Designing a minibinder for a Ralstonia transcription regulator

The target, a transcription regulator protein from Ralstonia, presents a mostly helical site where charged, polar and hydrophobic side chains lie close together. A binder must cover this mixed surface while paying for the water it strips from polar groups.

The target sequence, possibly a single domain: MRPRAAMSRRNFTRRFKEWTGTTVGQWLLGQGLAHVQRMLETTRLPIDVIAQHAGLGSAVSLRRHVSRAYHTSPSAYRALFAQT

The starting binder, 93 residues long: PDLSEIEALFEEIYRSGSEEAAERLVDLIARKGRAVIASGDEAEYRRFRDELVSLLDRYYRRARRSGTENGRRAEDRFDRVDDVIYEVFFLHE

Structure prediction before any mutation:
């Protein structure tokens, strides 16, 4: 009797990295950062609210990821789009 | 670091939109932040950073909710406070 083929979470994670060039965790972070970017550009929502909507957990986490990804504060980033 | 002086400056900015209070707050955050970094105390660094972020976000919300000219001026001042927090705590993380 052949055992049923089962993909563990660990095996899926490895295959995801092979297919995409990034981890599942990094891909999910990228999605959250895209949400942050859009909300900073198009809304005046408070930073801690944006962090919750983007799934980043906290305003500190949001600031850390915005700093690493965009090399700026959230307020400075937002100001670029307030000048038209 | 003790936050009582910092919180008093946040409150002054909130009430009045004071540019001078904002300048003092930015300088104070920079000085205290650099001192805690130089101390090498990682737990105190994280505590101070997290408390400053919490305080800033609370005052942004208060200023926005107020709907007043002083509240709008305070928001502009808090943008600079956000920038110094970034420079001191996040630029190099």
């Amino acid at each position: 009797m052949r055992p049923r083929a089962a993909m563990s979470r660990r095996n899926f994670t490895r295959r995801f990295k092979e297919w995409t060039g990034t981890t599942v965790g990094q891909w999910l972070l990228g999605q959250g950062l895209a949400h942050v970017q859009r909300m900073l550009e198009t809304t005046r929502l408070p930073i801690d609210v944006i962090a919750q909507h983007a799934g980043l957990g906290s305003a500190v986490s949001l600031r850390r990821h915005v700093s690493r990804a965009y090399h700026t504060s959230p307020s400075a980033y937002r100001a670029l789009f307030a000048q038209t | 670091p003790d936050l009582s002086e910092i919180e008093a400056l946040f409150e002054e900015i909130y009430r009045s939109g004071s540019e001078e209070a904002a300048e003092r707050l930015v300088d104070l955050i920079a000085r205290k932040g650099r001192a805690v970094i130089a101390s090498g105390d990682e737990a105190e660094y994280r505590r101070f950073r997290d408390e400053l972020v919490s305080l800033l976000d609370r005052y942004y919300r208060r200023a926005r909710r107020s709907g007043t000219e002083n509240g709008r001026r305070a928001e502009d001042r808090f943008d600079r406070v956000d920038d110094v927090i970034y420079e001191v705590f996040f630029l190099h993380e």

All structures and outcomes here are computed rather than measured, and may not reflect real binding. Each variant carries one mutation and is compared with the incumbent, the best design so far.

We begin with alanine in place of binder Asp79, which rests against target Ser75 from helix 4. As a result, predicted affinity increases greatly, and this variant becomes the incumbent. Alanine only grazes Ser75, so the gain probably comes from removing a partly buried charge with no salt bridge to the target.

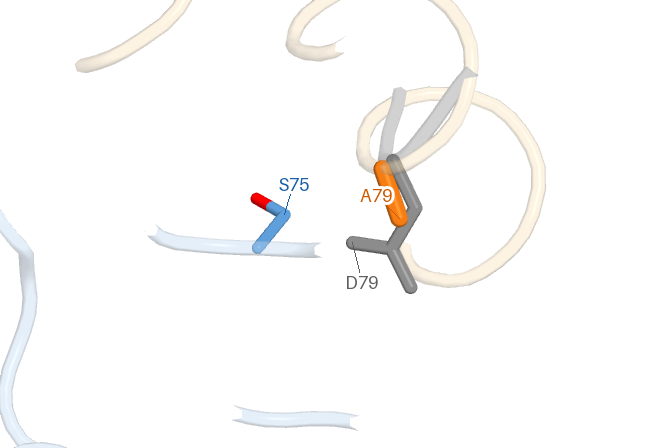
Alanine in place of Asp79 near target Ser75, with the old side chain gray, the new one orange and target residues blue. Dashes in these pictures mark polar contacts in a single prediction; the text goes by what most predictions agree on, which may be fewer bonds.

Next comes aspartate in place of Phe90, whose ring on helix 4 covers target Val60, Arg63 and Arg64 while its backbone hydrogen-bonds to target Ser67. Computed against the incumbent, the outcome is strongly negative for binding. No reliable complex emerges. Despite the nearby arginines, this patch probably needs nonpolar cover.

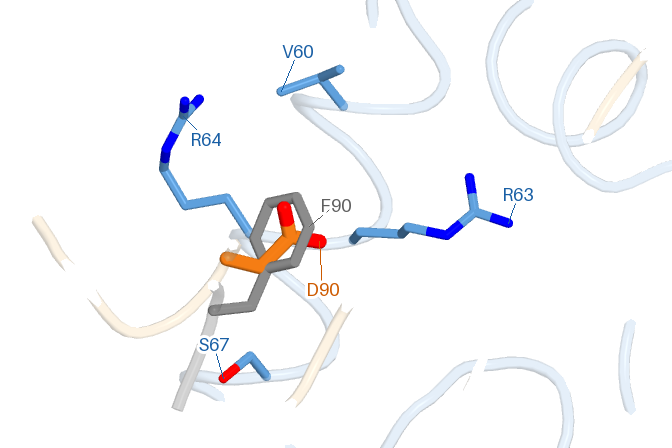
Aspartate in place of Phe90, overlaid on the earlier pose, with target Val60, Arg63, Arg64 and Ser67.

On helix 3, binder Val53 nestles against target Ala59, Val60 and Arg63. Glutamate in its place makes predicted binding much weaker. The binder has no settled position, plausibly because a long, charged side chain suits this small hydrophobic patch poorly.

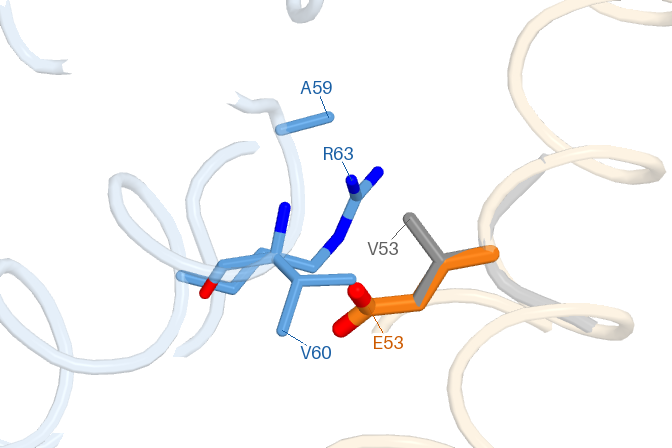
Glutamate in place of Val53, overlaid on the earlier pose, with target Ala59, Val60 and Arg63.

Consider glutamine in place of Glu75, a helix 4 residue salt-bridged to target Arg44. Checked in silico, it looks like a large downgrade, with no dependable docking. Glutamine keeps the shape but loses the charge, which suggests that the ion pair matters.

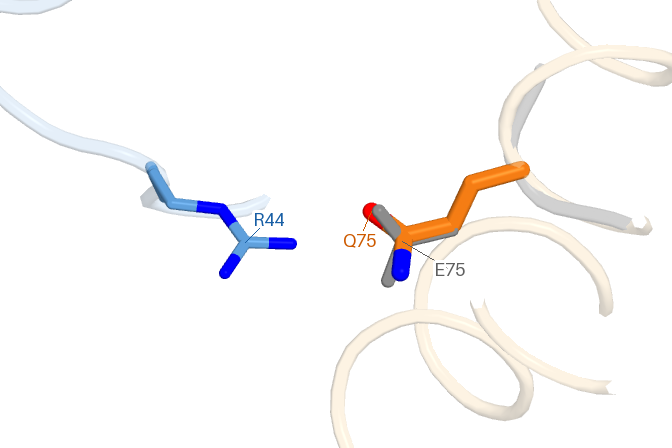
Glutamine in place of Glu75, overlaid on the earlier pose, with target Arg44.

Binder Asp50, on helix 3, only brushes target Val60. With methionine in its place, predicted affinity decreases sharply and the binding mode becomes uncertain. So slight a contact does not explain the loss.

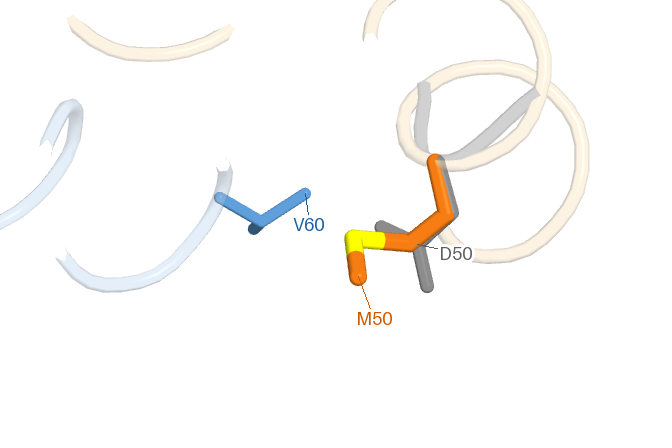
Methionine in place of Asp50, overlaid on the earlier pose, with target Val60.

Now take tryptophan in place of Arg49, whose positive charge on helix 3 lies near that of target Arg64. The computed outcome is strongly negative for binding, and no convincing arrangement is found. Relieving repulsion should help, so perhaps the bulky ring fits badly or the arginine supports the binder's own fold.

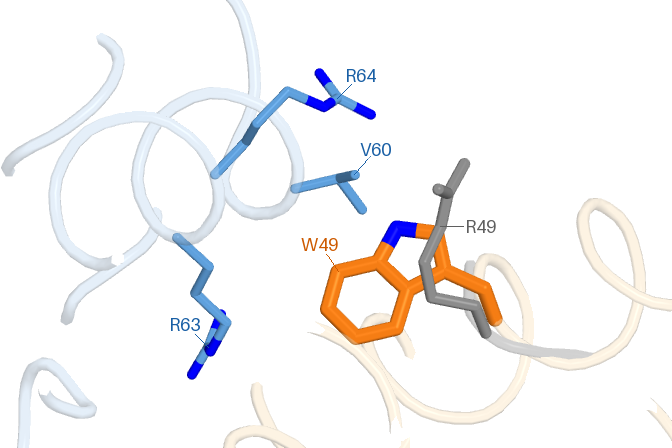
Tryptophan in place of Arg49, overlaid on the earlier pose, with target Val60, Arg63 and Arg64.

Binder Asp57, also on helix 3, forms a salt bridge with target Arg63 while touching the like-charged target Asp48. Glutamate in its place makes modelled binding weaker. It keeps the bridge and the unfavorable neighbor, and now contacts target Ile47 and Ala59. The extra methylene may make the bridge's geometry less comfortable.

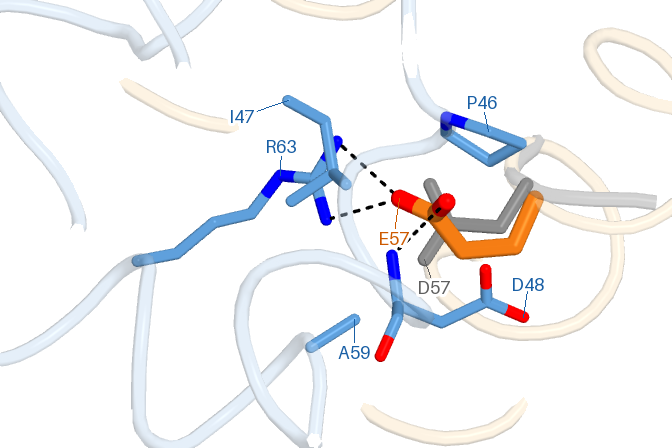
Glutamate in place of Asp57, with target Pro46, Ile47, Asp48, Ala59 and Arg63.

Another variant has proline in place of Asp50, the residue that skims target Val60. In silico, this looks like a severe downgrade, without a well-defined complex. Proline can disrupt a helix, but since methionine also fares badly, the aspartate may have a role that its contacts do not reveal.

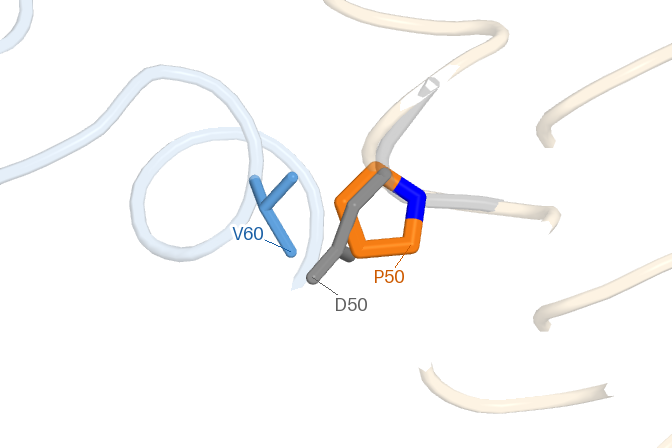
Proline in place of Asp50, overlaid on the earlier pose, with target Val60.

Binder Tyr86, on helix 4, lies across target Ser67, His71, Thr72 and Ser73, hydrogen-bonding to the backbone of His71 and Thr72. As a result of putting glutamine in its place, expected affinity decreases greatly. The binder can no longer be placed reliably; a flexible amide may be a poor match for this target loop.

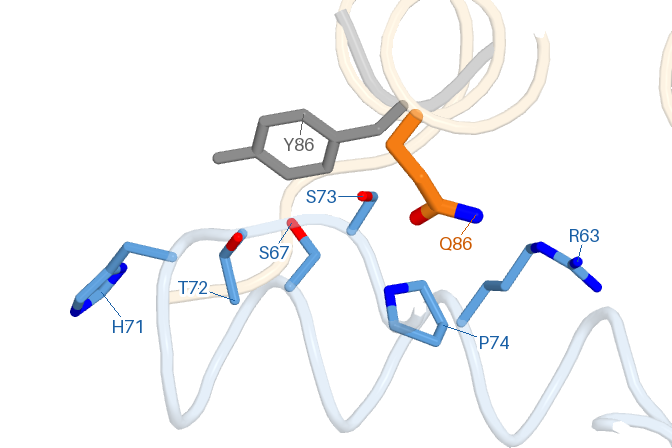
Glutamine in place of Tyr86, overlaid on the earlier pose, with target Ser67, His71, Thr72 and Ser73.

We turn to threonine in place of Asp82, a helix 4 residue that pairs with target Arg63 and hydrogen-bonds to both the backbone and side chain of target Ser75. Against the incumbent, the computed result is heavily negative for binding. No trustworthy pose remains, presumably because neutral threonine cannot sustain that network.

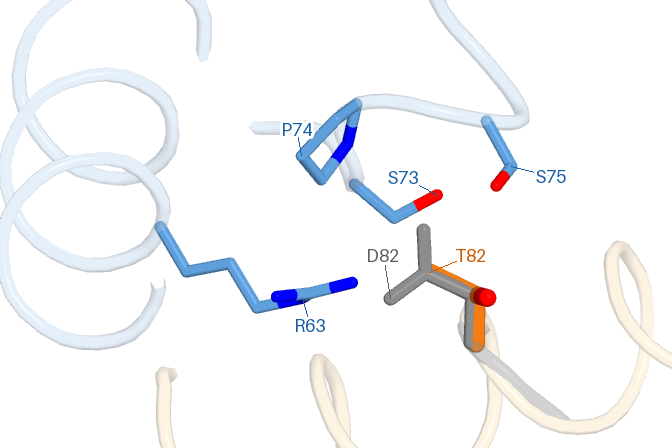
Threonine in place of Asp82, overlaid on the earlier pose, with target Arg63, Ser73, Pro74 and Ser75.

Tyrosine in place of Phe90 adds a hydroxyl to the ring covering target Val60, Arg63 and Arg64. The mutation makes predicted binding much weaker. Tyrosine still touches both arginines and holds the backbone bond to target Ser67, but trades packing against Val60 for a hydrogen bond to its backbone. Binder Tyr86 loses its hydrogen bond to target Thr72, and binder Glu93 its salt bridge to target Arg64. Accommodating the hydroxyl seems to disturb the neighbors.

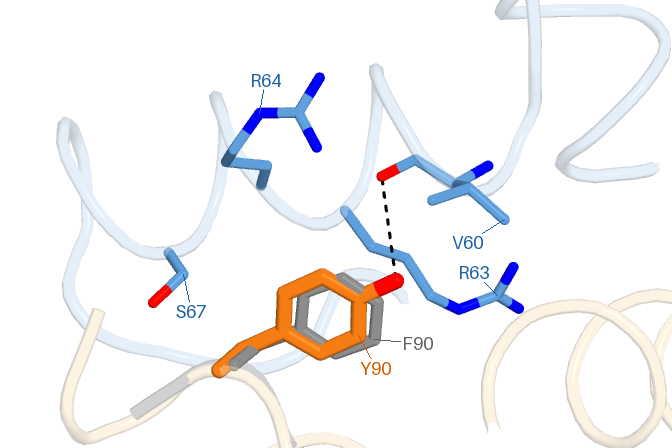
Tyrosine in place of Phe90, with target Val60, Arg63, Arg64 and Ser67.

Leucine in place of Phe90 offers the same valine and arginines a smaller hydrophobic group. Checked computationally, it looks like a major downgrade, leaving the complex unresolved. Together, the three replacements suggest that this patch prefers a flat, wholly nonpolar ring.

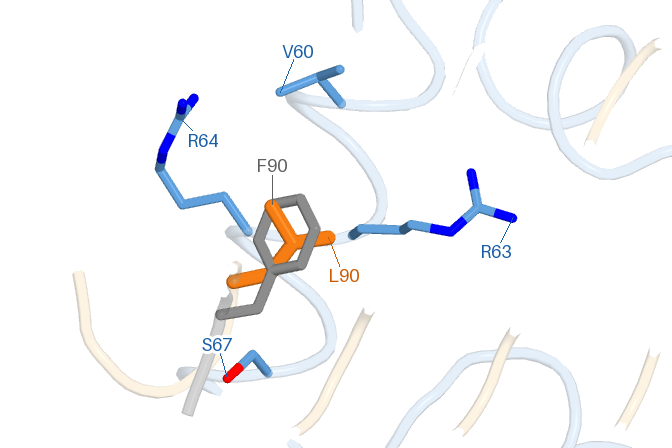
Leucine in place of Phe90, overlaid on the earlier pose, with target Val60, Arg63, Arg64 and Ser67.

Threonine in place of Tyr86 shortens the side chain spanning target Ser67 and the loop from His71 to Ser73. Predicted affinity roughly holds, and the incumbent stays. Threonine touches only Ser73, but binder Leu91 now meets target Ser67 and His71, binder Asp82 meets target Ser73, and binder Asp57 loses its like-charge contact with target Asp48. These adjustments may compensate for the missing ring in a way glutamine does not allow.

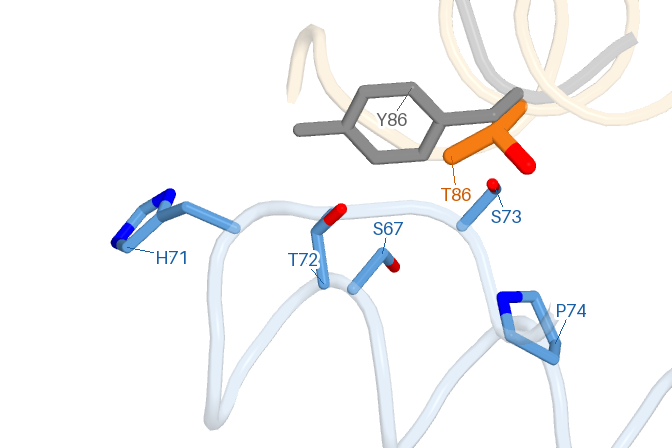
Threonine in place of Tyr86, with target Ser67, His71, Thr72, Ser73 and Pro74.

Next is arginine in place of Val26, a helix 2 residue with no steady target contact. The computed outcome is positive for binding, and the mutation is carried forward. Arginine makes no lasting contact either, although binder Asp82 now also rests on target Pro74. The contacts do not clearly explain the gain, which may act through the binder's fold.

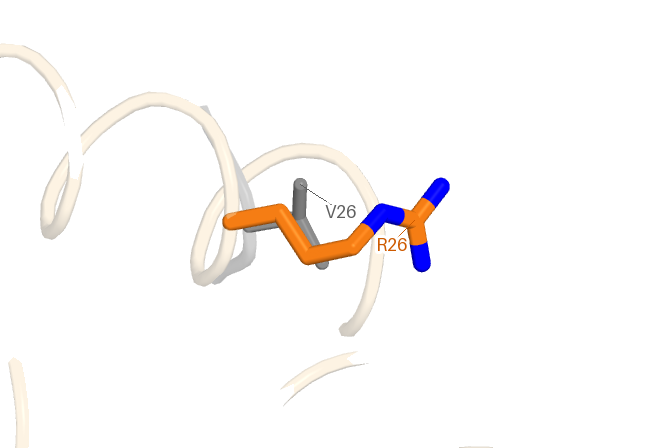
Arginine in place of Val26, with no target residue close enough to draw.

The binder's own Arg64, on helix 3, leans against target Arg44 and hydrogen-bonds to its backbone, bringing two positive charges together. Tyrosine in its place makes predicted binding stronger, giving a new incumbent. The ring lies along target Arg44, Leu45 and Pro46. Binder Tyr60 switches its hydrogen bond from target Ser75 to the Arg44 backbone and touches Pro46, while binder Arg72 also meets Arg44. Exchanging a repulsion for broader packing is the likely benefit.

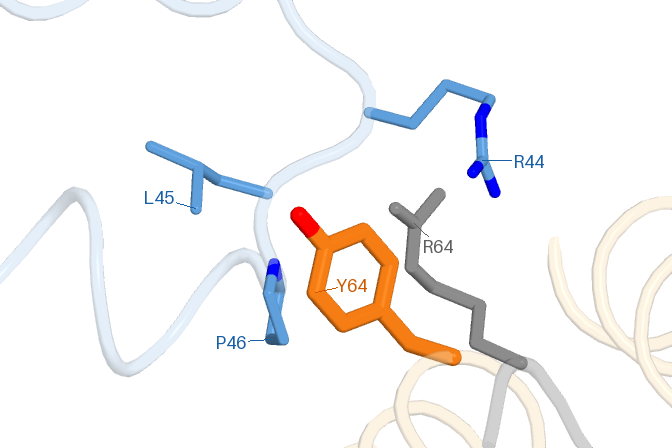
Tyrosine in place of binder Arg64, with target Arg44, Leu45 and Pro46.

Consider glutamine in place of Asp82, which now engages target Arg63, Pro74 and Ser75. In silico, it looks like a steep downgrade, with no credible docked structure. As with threonine, hydrogen-bonding ability apparently cannot substitute for a short, charged side chain.

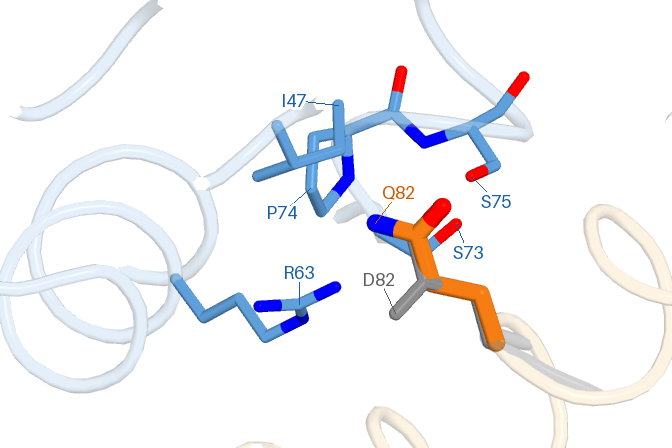
Glutamine in place of Asp82, overlaid on the earlier pose, with target Arg63, Ser73, Pro74 and Ser75.

The best design carries alanine in place of Asp79, arginine in place of Val26 and tyrosine in place of Arg64, and is predicted to bind far better than the start, through a confidently modelled interface.

Its sequence: PDLSEIEALFEEIYRSGSEEAAERLRDLIARKGRAVIASGDEAEYRRFRDELVSLLDRYYRRAYRSGTENGRRAEDRFARVDDVIYEVFFLHE

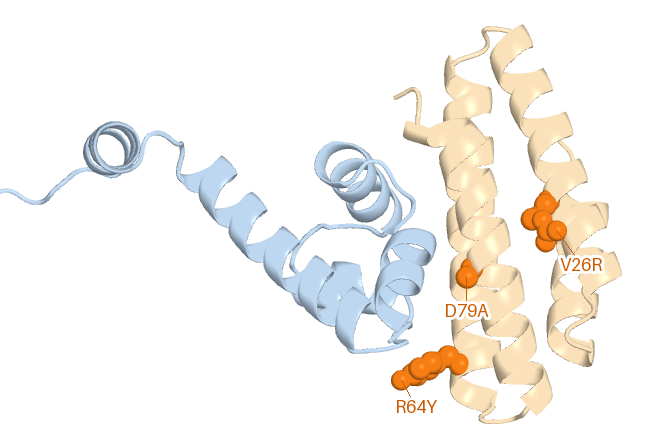
The whole final complex, with the target pale blue, the binder pale orange and side chains that differ from the start as orange spheres.

The predictions favor an interface carried by binder helices 3 and 4. Acidic binder residues answer the target's arginines: Asp57 and Asp82 share Arg63, Glu75 pairs with Arg44, and the terminal Glu93 reaches Arg64. Around target Val60, they favor a compact hydrophobic residue at binder position 53 and phenylalanine at 90. Binder tyrosines at 60 and 64 cover the target loop from Arg44 to Pro46, while position 86 accepts tyrosine or threonine but not glutamine. Position 79 does better small and uncharged. Binder Arg26, Arg49 and Asp50 are also preferred, for reasons the contacts leave open. The predictions argue against placing acids on the hydrophobic patch, neutralizing binder Glu75 or Asp82, lengthening Asp57, or adding even a hydroxyl to Phe90.